# Sequence changes in an antibody Fv against a bacterial coiled-coil protein

## Target, parent and binding site

The target was a coiled coil domain-containing protein from Bacteria, and the binder was an antibody Fv of one heavy and one light chain. No laboratory measurements were used: the structures and the binding effects alike are computational predictions. Residues are numbered sequentially along each chain.

Target sequence: MDKKEYEQKMEKRLHDMDVEIGRMNAKADAAGADVRAGYQKEIRYLRERRQALKAKLNELRSSGTDAWQDIKLGTEQAWNDLSRAVKSAWSKFR

Starting Fv sequence: VH: DVQLQESGPGLVKPSQSLSLTCTVTGYSITNVEFLNWIRQFPGNKLEWMGYINKNGITDYNPSLKSRISITRDTSKNQFFLQLNSVTTEDTATYYCAILLDDDSYWGQGTLVTVSA VL: DIVLTQSPTIMSVSPGEKVTLTCSASSSVFEIFMYWYQQKPGSSPKVWIYSADNLASGVPARFSGSGSGTSYSLTISSMEAEDAASYFCLQDYDLPDTFGGGTKLELK

A model of the two together, with the target as the first chain:
Amino acid sequence: MDKKEYEQKMEKRLHDMDVEIGRMNAKADAAGADVRAGYQKEIRYLRERRQALKAKLNELRSSGTDAWQDIKLGTEQAWNDLSRAVKSAWSKFR
Amino acid sequence: DVQLQESGPGLVKPSQSLSLTCTVTGYSITNVEFLNWIRQFPGNKLEWMGYINKNGITDYNPSLKSRISITRDTSKNQFFLQLNSVTTEDTATYYCAILLDDDSYWGQGTLVTVSA
Amino acid sequence: DIVLTQSPTIMSVSPGEKVTLTCSASSSVFEIFMYWYQQKPGSSPKVWIYSADNLASGVPARFSGSGSGTSYSLTISSMEAEDAASYFCLQDYDLPDTFGGGTKLELK
Repeated sequence: MDKKEYEQKMEKRLHDMDVEIGRMNAKADAAGADVRAGYQKEIRYLRERRQALKAKLNELRSSGTDAWQDIKLGTEQAWNDLSRAVKSAWSKFR
Repeated sequence: DVQLQESGPGLVKPSQSLSLTCTVTGYSITNVEFLNWIRQFPGNKLEWMGYINKNGITDYNPSLKSRISITRDTSKNQFFLQLNSVTTEDTATYYCAILLDDDSYWGQGTLVTVSA
Repeated sequence: DIVLTQSPTIMSVSPGEKVTLTCSASSSVFEIFMYWYQQKPGSSPKVWIYSADNLASGVPARFSGSGSGTSYSLTISSMEAEDAASYFCLQDYDLPDTFGGGTKLELK
């Protein structure tokens, strides 16, 4: 997979993740007062992780084609971290 | 090393209830996020039946409607499946399972035949 | 329910050949919730690929996964005898969790 293909894959992943976090946020806002603050804290954590992934993707886009493989490893780690966090939260919002 | 084992009767008559026990060794079920029951029909089709989570909350496949009940006994490190009002279409190999992303732990499976 | 369709149902492959197994979803699945399981005769299934493209623990590097939305695949770069098994995709994005019908991969 070349750098441009990887960038496009990650851009789609980031967009899809934003959609899913947005759906969870809507359910958190509609939750009963006794659990709402906890759910909102989880959404804030997911958005922080999402920002970390965005920062890695911006770094990847600005890199040369020779340097991007090292940045790719960090980008994959950020994606896996976000994915794990979303899965941990998902059962509460299904 | 985590091990799961299903036990229960292998033959059940139609309209009766199917009851299975999963005994877990090597790990406390109080620390497991999801304790699953999955069955495999003749012809190899797999069906997720439901789970019980570490807080004792259950989620079930709607195809099983109100016929299914999953419970646990943390003092015995066991969890249980009850399926009511069985028909011959419930004949399958039944598995208990702990499903993680990078690993999975399944029992060996127990064949339950529903026959008059 | 999200229906997962796997084709072909049976595939016979010679050693060293590239293998591609497919899984099509009836509606879009967020790929972090897509899995592949391997099952050999007489054994229970075991997770092989998680979150569409991550290899489970102990899975040989000749395996890879890819896909998003409604289209997913499992690839073996070079078929080996030990890879002969049935492969199932699973989604846990929408309730109920659903498995594909499986592809039986045989050594020619």

The modelled site lay on two helical stretches of the target, residues 9 to 23 and 76 to 92, with Arg94 in the loop beyond. It was rich in positive charge (Lys9, Lys12, Arg13, Arg23, Lys87, Lys92, Arg94), interrupted by the acidic Asp16, Glu20 and Glu76 and by a greasy strip including Met17, Trp79, Val86 and Trp90.

The light chain made most of the contacts. In its first CDR loop, Phe30 packed on Asp16, Met17, Glu20 and Trp79, while Ile32 packed on Trp79, Ser83, Val86 and Lys87. Light Glu31 and Asp53 paired with target Arg13, and light Asp97 with target Arg94. The heavy chain added Phe34 against Ser91 and a salt bridge from Asp101 to Lys87. Each variant below is compared with the parent, the best design up to that point.

## Heavy p.Asp101Tyr/light p.Ile32Thr

This variant replaced an acid in the third heavy CDR loop and a hydrophobic residue in the first light one. It came out far behind the parent in the prediction, and the parent was kept. Heavy Asp101 had formed a salt bridge with target Lys87; Tyr101 packed on Ser83, Arg84 and Lys87 instead. Light Thr32 touched only Ser83, by packing and a hydrogen bond, and gave up the contacts with Trp79, Val86 and Lys87. The whole pose also shifted. The smaller, more polar threonine probably filled the greasy strip poorly, though the two changes cannot be separated.

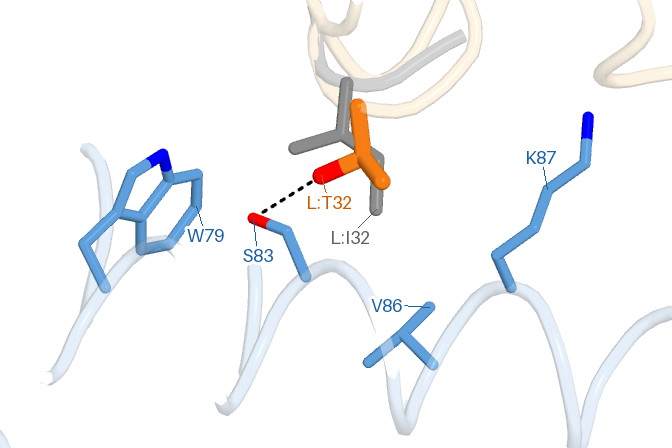
Close-up of light p.Ile32Thr, with the old side chain in gray, the new one in orange and target residues Trp79, Ser83, Val86 and Lys87 in blue. Here and below, any dashes link polar atoms that lie close in one sampled model; the text counts only contacts that most of the models share.

## Heavy p.Phe34Thr/light p.Ile32Met

Here the first CDR loop of each chain was altered. The variant was much less likely to bind, by the model, and was not carried forward. In the parent, heavy Phe34 packed on target Ser91, and light Ile32 covered Trp79 and its neighbours while its backbone hydrogen-bonded to Lys87. The variant gave no placement reliable enough to read new contacts from. Methionine is hydrophobic too, so lost greasiness at light 32 does not account for the result.

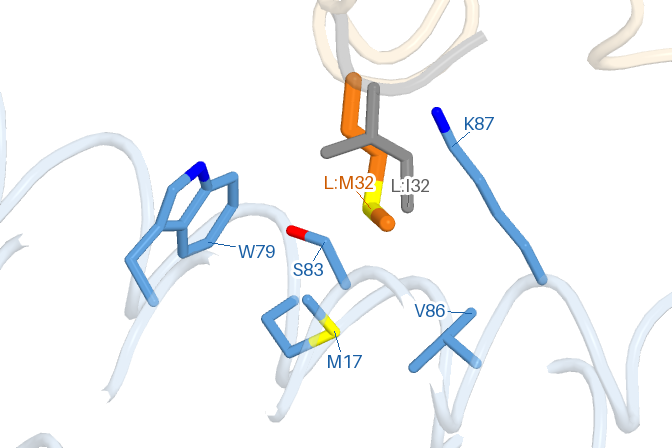
Close-up of light p.Ile32Met with target residues Met17, Trp79, Ser83, Val86 and Lys87.

## Light p.Phe30Gly/light p.Glu31Lys

Two neighbours in the first light CDR loop were changed together. The pair came out far behind in the prediction, leaving the parent in place. Phe30 had packed on Asp16, Met17, Glu20 and Trp79; Glu31 had paired with Arg13, despite lying near the like-charged Asp16. The model could not place the variant with confidence. Glycine has no side chain to pack, and lysine would bring positive charge towards Arg13, so either change may have contributed.

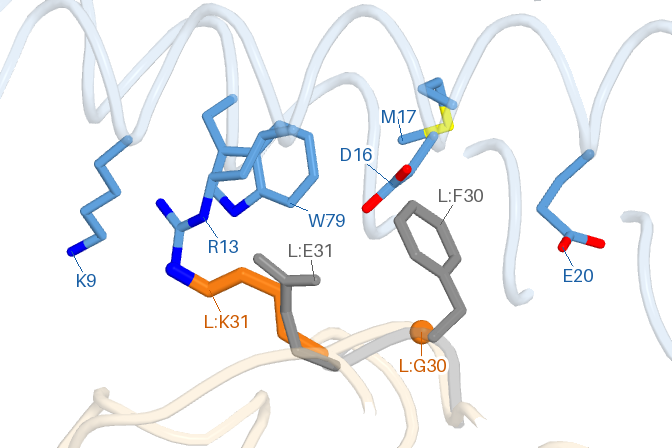
Close-up of light p.Phe30Gly/p.Glu31Lys, laid onto the earlier design's pose, with target residues Lys9, Arg13, Asp16, Met17, Glu20 and Trp79.

## Heavy p.Asp101Arg/light p.Phe30Arg

Both changes introduced arginine. By the model, this variant was far less likely to bind than the parent, which stayed as it was. The parent's heavy Asp101 was paired with Lys87, and its light Phe30 sat against Met17 and Trp79 as well as two acids. No trustworthy arrangement emerged for either arginine. At heavy 101, the reversal of charge would plausibly turn attraction to Lys87 into repulsion.

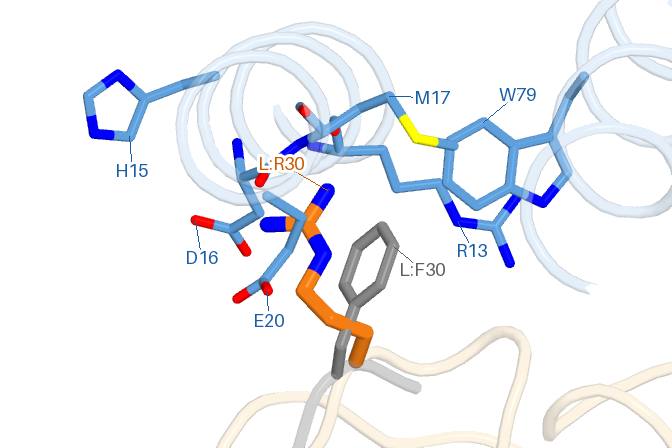
Close-up of light p.Phe30Arg, laid onto the earlier design's pose, with target residues Arg13, His15, Asp16, Met17, Glu20 and Trp79.

## Light p.Tyr93Arg/light p.Asp94Glu

These changes lay side by side in the third light CDR loop. The variant came out behind in the prediction, by a clear but not extreme margin, and was dropped. Tyr93 had hydrogen-bonded to Glu20 and Arg23 and packed on Glu20 and Trp90. Arg93 kept the packing and the backbone hydrogen bond to Trp90 and gained a salt bridge with Glu20, but it also came close to the like-charged Arg23. Light Asp94 had only grazed target Arg94, and Glu94 made no steady contact. The salt bridge from light Glu31 to Arg13 disappeared as well. Repulsion from Arg23 may have offset the new pairing.

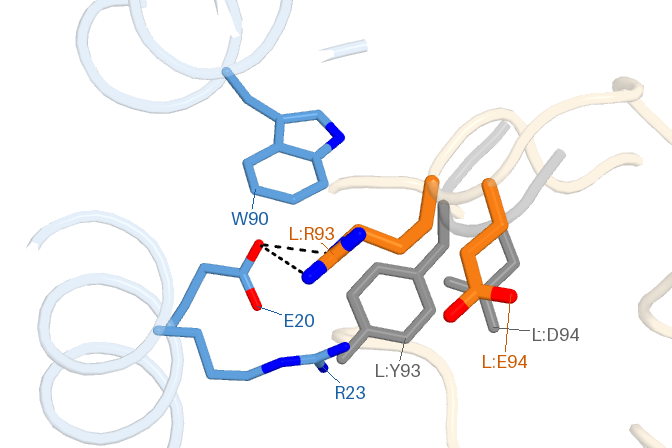
Close-up of light p.Tyr93Arg/p.Asp94Glu with target residues Glu20, Arg23 and Trp90.

## Heavy p.Ile57Gly/light p.Tyr93Gln

One change fell in the second heavy CDR loop, the other again at light 93. The variant was less likely to bind, by the model, and the parent was retained. Heavy residue 57 had no steady target contact before or after. Gln93, by contrast, kept only marginal contact with Arg23 and Trp90, losing the tyrosine's hydrogen bonds and its packing on Glu20. Light Phe33 picked up packing on Glu20. The lost contacts at light 93 are the likelier explanation, but glycine's effect was not isolated.

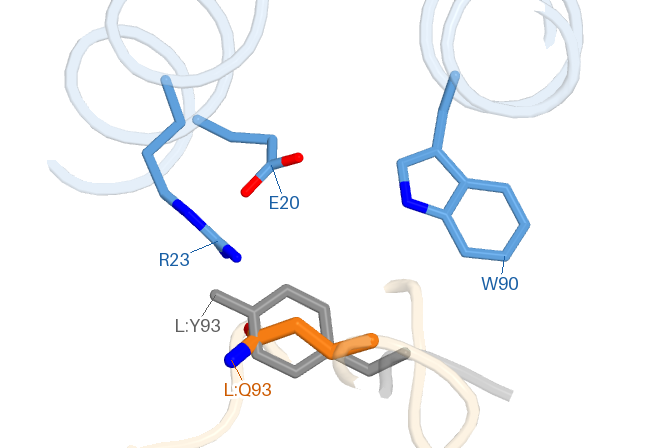
Close-up of light p.Tyr93Gln with target residues Glu20, Arg23 and Trp90.

## Light p.Asp92Asn/light p.Leu95Pro

Both changes sat near target Arg94. The variant was level with the parent in the prediction and was not adopted. Asp92 had offered a backbone hydrogen bond to Arg94, and Leu95 had packed on the same residue; Asn92 and Pro95 made only slight contact there. Since these losses cost nothing visible, this edge of the interface probably contributed little in the parent.

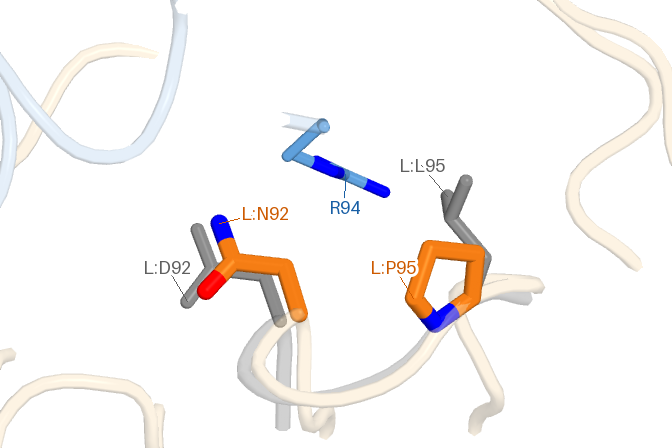
Close-up of light p.Asp92Asn/p.Leu95Pro with target residue Arg94.

## Light p.Phe30Tyr/light p.Ile32Glu

This variant altered both hydrophobic positions of the first light CDR loop. It came out far behind in the prediction, and the parent stood. Tyr30 preserved the aromatic ring and added a hydroxyl, whereas Glu32 put a negative charge where isoleucine had packed on Trp79 and Val86. No dependable pose was obtained. A charged side chain is a poor match for that greasy surface, which may explain the fall, although Tyr30 could also have contributed.

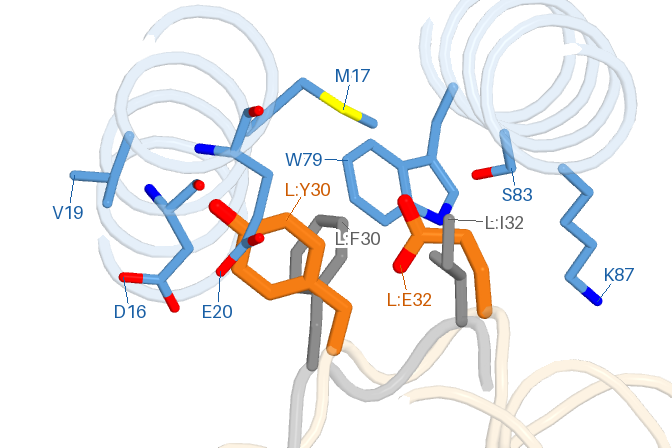
Close-up of light p.Phe30Tyr/p.Ile32Glu, laid onto the earlier design's pose, with target residues Asp16, Met17, Val19, Glu20, Trp79, Ser83 and Lys87.

## Heavy p.Phe34His/light p.Tyr93Ser

A histidine entered the first heavy CDR loop and a serine the third light one. The variant came out ahead in the prediction and became the new parent, carrying both changes. Heavy His34 kept the packing on Ser91, extended it to Arg94 and added a side-chain hydrogen bond to the Ser91 backbone. Light Ser93 gave up the tyrosine's contacts with Glu20 and Trp90, retaining a backbone hydrogen bond to Arg23. Light Phe33 now packed on Glu20, while light Asp53 lost its salt bridge with Lys9. Histidine's ability to both pack and hydrogen-bond is a plausible source of the gain, but the changes were not tested apart.

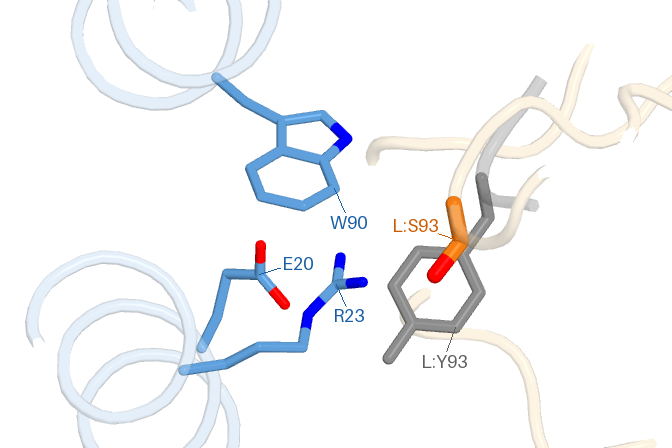
Close-up of light p.Tyr93Ser with target residues Glu20, Arg23 and Trp90.

## Heavy p.His34Lys/light p.Phe30Met

Against the new parent, this variant was much less likely to bind, by the model, and it was set aside. Heavy Lys34 lost histidine's contacts with Ser91 and stood near the like-charged Arg94. Light Met30 still packed on Asp16, Met17 and Glu20, but no longer on Trp79. Light Phe33 also lost its packing on Lys87, and Ser93 its hydrogen bond to Arg23; Asp53 regained its salt bridge with Lys9. Repulsion between Lys34 and Arg94 is one likely cause.

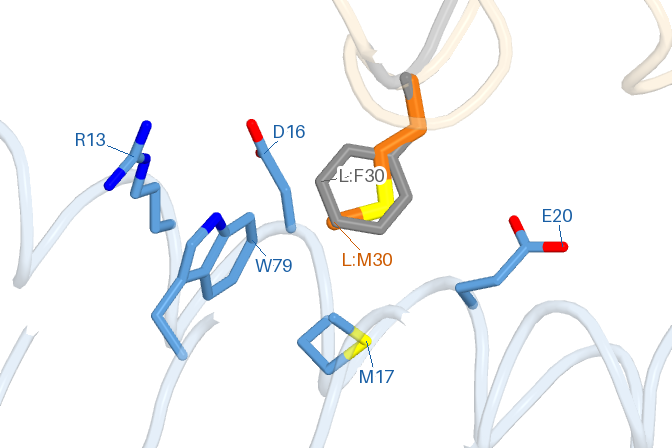
Close-up of light p.Phe30Met with target residues Arg13, Asp16, Met17, Glu20 and Trp79.

## Heavy p.His34Leu/light p.Ile32Asn

Leucine replaced the new histidine, and asparagine replaced the light-chain isoleucine. The result was far behind in the prediction, so His34 and Ile32 both remained. Leucine can pack but cannot supply histidine's side-chain hydrogen bond to the Ser91 backbone. Asparagine is polar where Ile32 had met Trp79 and Val86. No firm pose was available to show which loss mattered more.

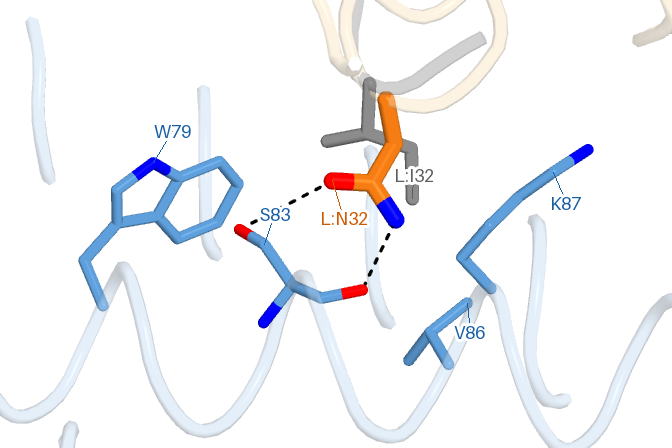
Close-up of light p.Ile32Asn with target residues Trp79, Ser83, Val86 and Lys87.

## Light p.Phe30Leu/light p.Ser93Tyr

This variant restored the original tyrosine at light 93 while changing Phe30. It was less likely to bind, by the model, and the parent kept Phe30 and Ser93. Leu30 packed only on Glu20, losing Asp16, Met17 and Trp79. Tyr93 held the backbone hydrogen bond to Arg23 and added packing there. Elsewhere, heavy Tyr51 gained a hydrogen bond to the Arg94 backbone, and light Phe33 lost its packing on Lys87. The smaller, non-aromatic leucine probably covered the helix less well.

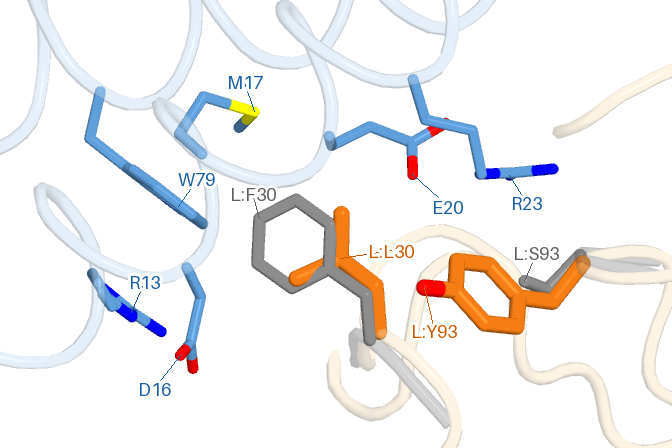
Close-up of light p.Phe30Leu/p.Ser93Tyr with target residues Arg13, Asp16, Met17, Glu20, Arg23 and Trp79.

## Heavy p.Tyr51Ser/light p.Ile32Lys

The variant came out far behind in the prediction and was rejected. Heavy Tyr51, in the second CDR loop, had only brushed Arg94, so little contact was at stake there. Light Ile32 had much more to lose, and lysine would set a positive charge near target Lys87. That repulsion is a reasonable inference, but the model offered no secure pose to confirm it.

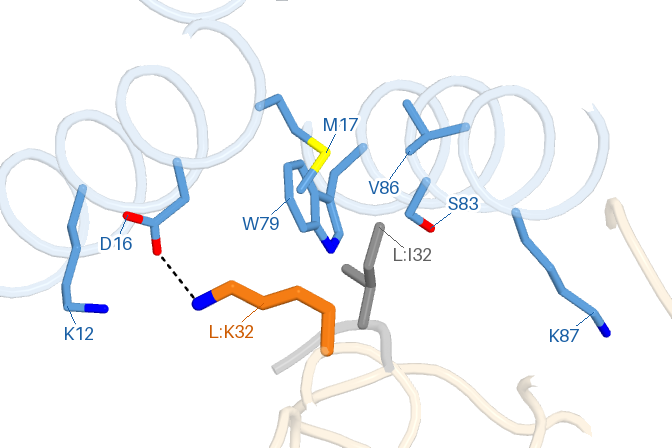
Close-up of light p.Ile32Lys with target residues Lys12, Asp16, Met17, Trp79, Ser83, Val86 and Lys87.

## Heavy p.Tyr51Gln/light p.Tyr35Leu

This pair made no appreciable difference to predicted binding, and the parent was retained. Heavy Gln51 skirted Arg94 much as tyrosine had. Light Leu35 lost the tyrosine's hydrogen bond to Lys87 and made no steady contact of its own. Meanwhile heavy His34 gained a hydrogen bond to Ser91, and light Ser93 one to Arg23, which may have balanced the loss.

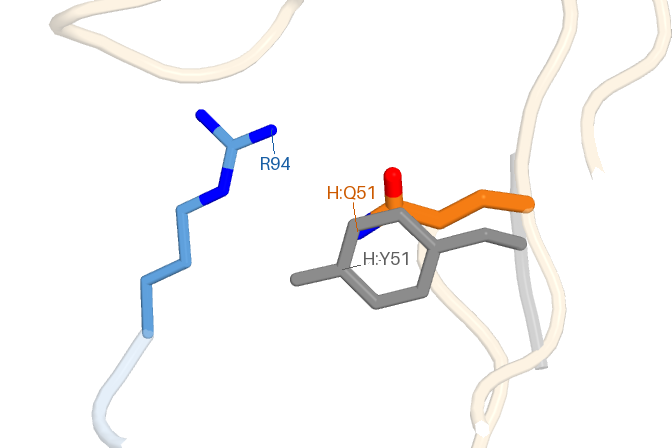
Close-up of heavy p.Tyr51Gln with target residue Arg94.

## Heavy p.Ile57Gly/light p.Asp97Leu

Glycine returned at heavy 57, this time alongside a leucine at light 97. The variant came out ahead in the prediction, and both changes passed into the new parent. Heavy 57 again had no steady contact. Light Leu97 had none either, although Asp97 had formed a salt bridge with Arg94. The gains were in the heavy chain: Glu33 packed on Lys92, His34 hydrogen-bonded to Ser91, and the Asn53 side chain hydrogen-bonded to the Arg94 backbone. These may outweigh the lost salt bridge, but the contacts do not show which change produced them.

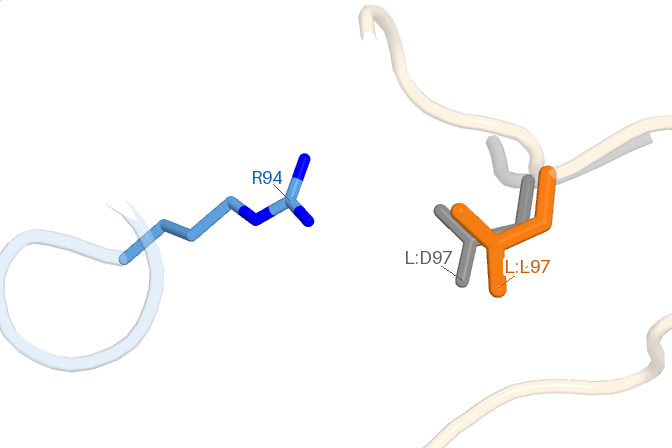
Close-up of light p.Asp97Leu with target residue Arg94.

## Heavy p.Asn53Phe/light p.Phe30Gln

The variant was far less likely to bind, by the model, and the parent was unchanged. Phenylalanine at heavy 53 cannot replace asparagine's side-chain hydrogen bond to the Arg94 backbone. Glutamine at light 30 substitutes a polar chain for the ring that had packed on Met17 and Trp79. Either loss could matter, and no reliable pose was found to separate them.

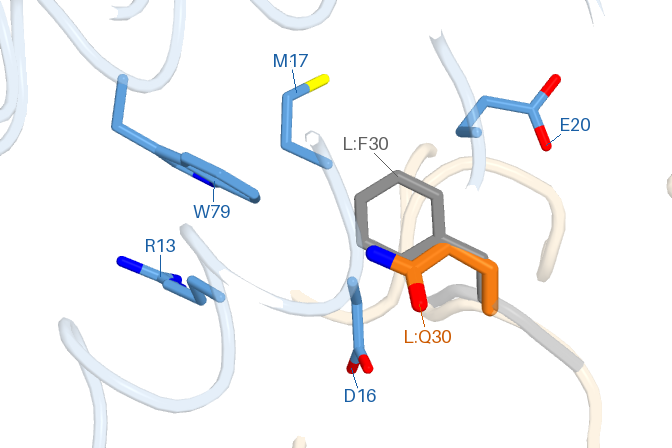
Close-up of light p.Phe30Gln, laid onto the earlier design's pose, with target residues Arg13, Asp16, Met17, Glu20 and Trp79.

## The resulting design

The overall best design was the last parent, which differed from the starting Fv by heavy p.Phe34His/p.Ile57Gly and light p.Tyr93Ser/p.Asp97Leu. It came out ahead of the start in the prediction, with a confidently modelled interface.

Sequence of the best design: VH: DVQLQESGPGLVKPSQSLSLTCTVTGYSITNVEHLNWIRQFPGNKLEWMGYINKNGGTDYNPSLKSRISITRDTSKNQFFLQLNSVTTEDTATYYCAILLDDDSYWGQGTLVTVSA VL: DIVLTQSPTIMSVSPGEKVTLTCSASSSVFEIFMYWYQQKPGSSPKVWIYSADNLASGVPARFSGSGSGTSYSLTISSMEAEDAASYFCLQDSDLPLTFGGGTKLELK

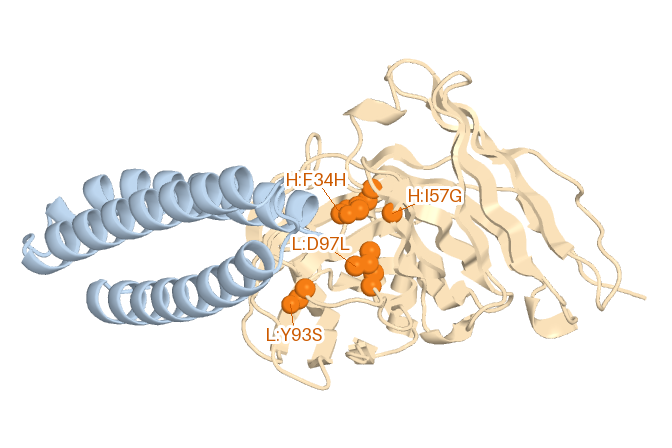
The whole final complex, with the target in pale blue, the binder in pale orange and the side chains that differ from the start as orange spheres.

## What this target wants from a binder

The predictions favored a hydrophobic anchor in the first light CDR loop. At light 30, phenylalanine facing Met17 and Trp79 was never improved upon: glycine, arginine, tyrosine, methionine, leucine and glutamine all came in variants that fell behind. At light 32, isoleucine likewise outlasted threonine, methionine, glutamate, asparagine and lysine. Every one of these changes had a partner, so the pattern is consistent rather than proven.

Around that anchor, acids suited the target's positive charges. Heavy Asp101 facing Lys87 and light Glu31 facing Arg13 are best kept, since the variants that replaced them fell far behind, again in company. Added positive charge near Lys87, Arg13, Arg23 or Arg94 is best avoided. Not every acid was needed, however: light Asp97 was replaced by leucine in a variant that came out ahead.

At heavy 34, near Ser91 and Arg94, the predictions favored histidine, which packs and hydrogen-bonds, over phenylalanine, threonine, lysine and leucine. Heavy Asn53 is worth keeping for its bond to the Arg94 backbone. Light 93 accepted a small serine, whereas arginine and glutamine fell behind; the evidence on tyrosine there is mixed with other changes. Heavy 51 and light 35, 92 and 95 looked more permissive, at least for the substitutions that left the prediction level.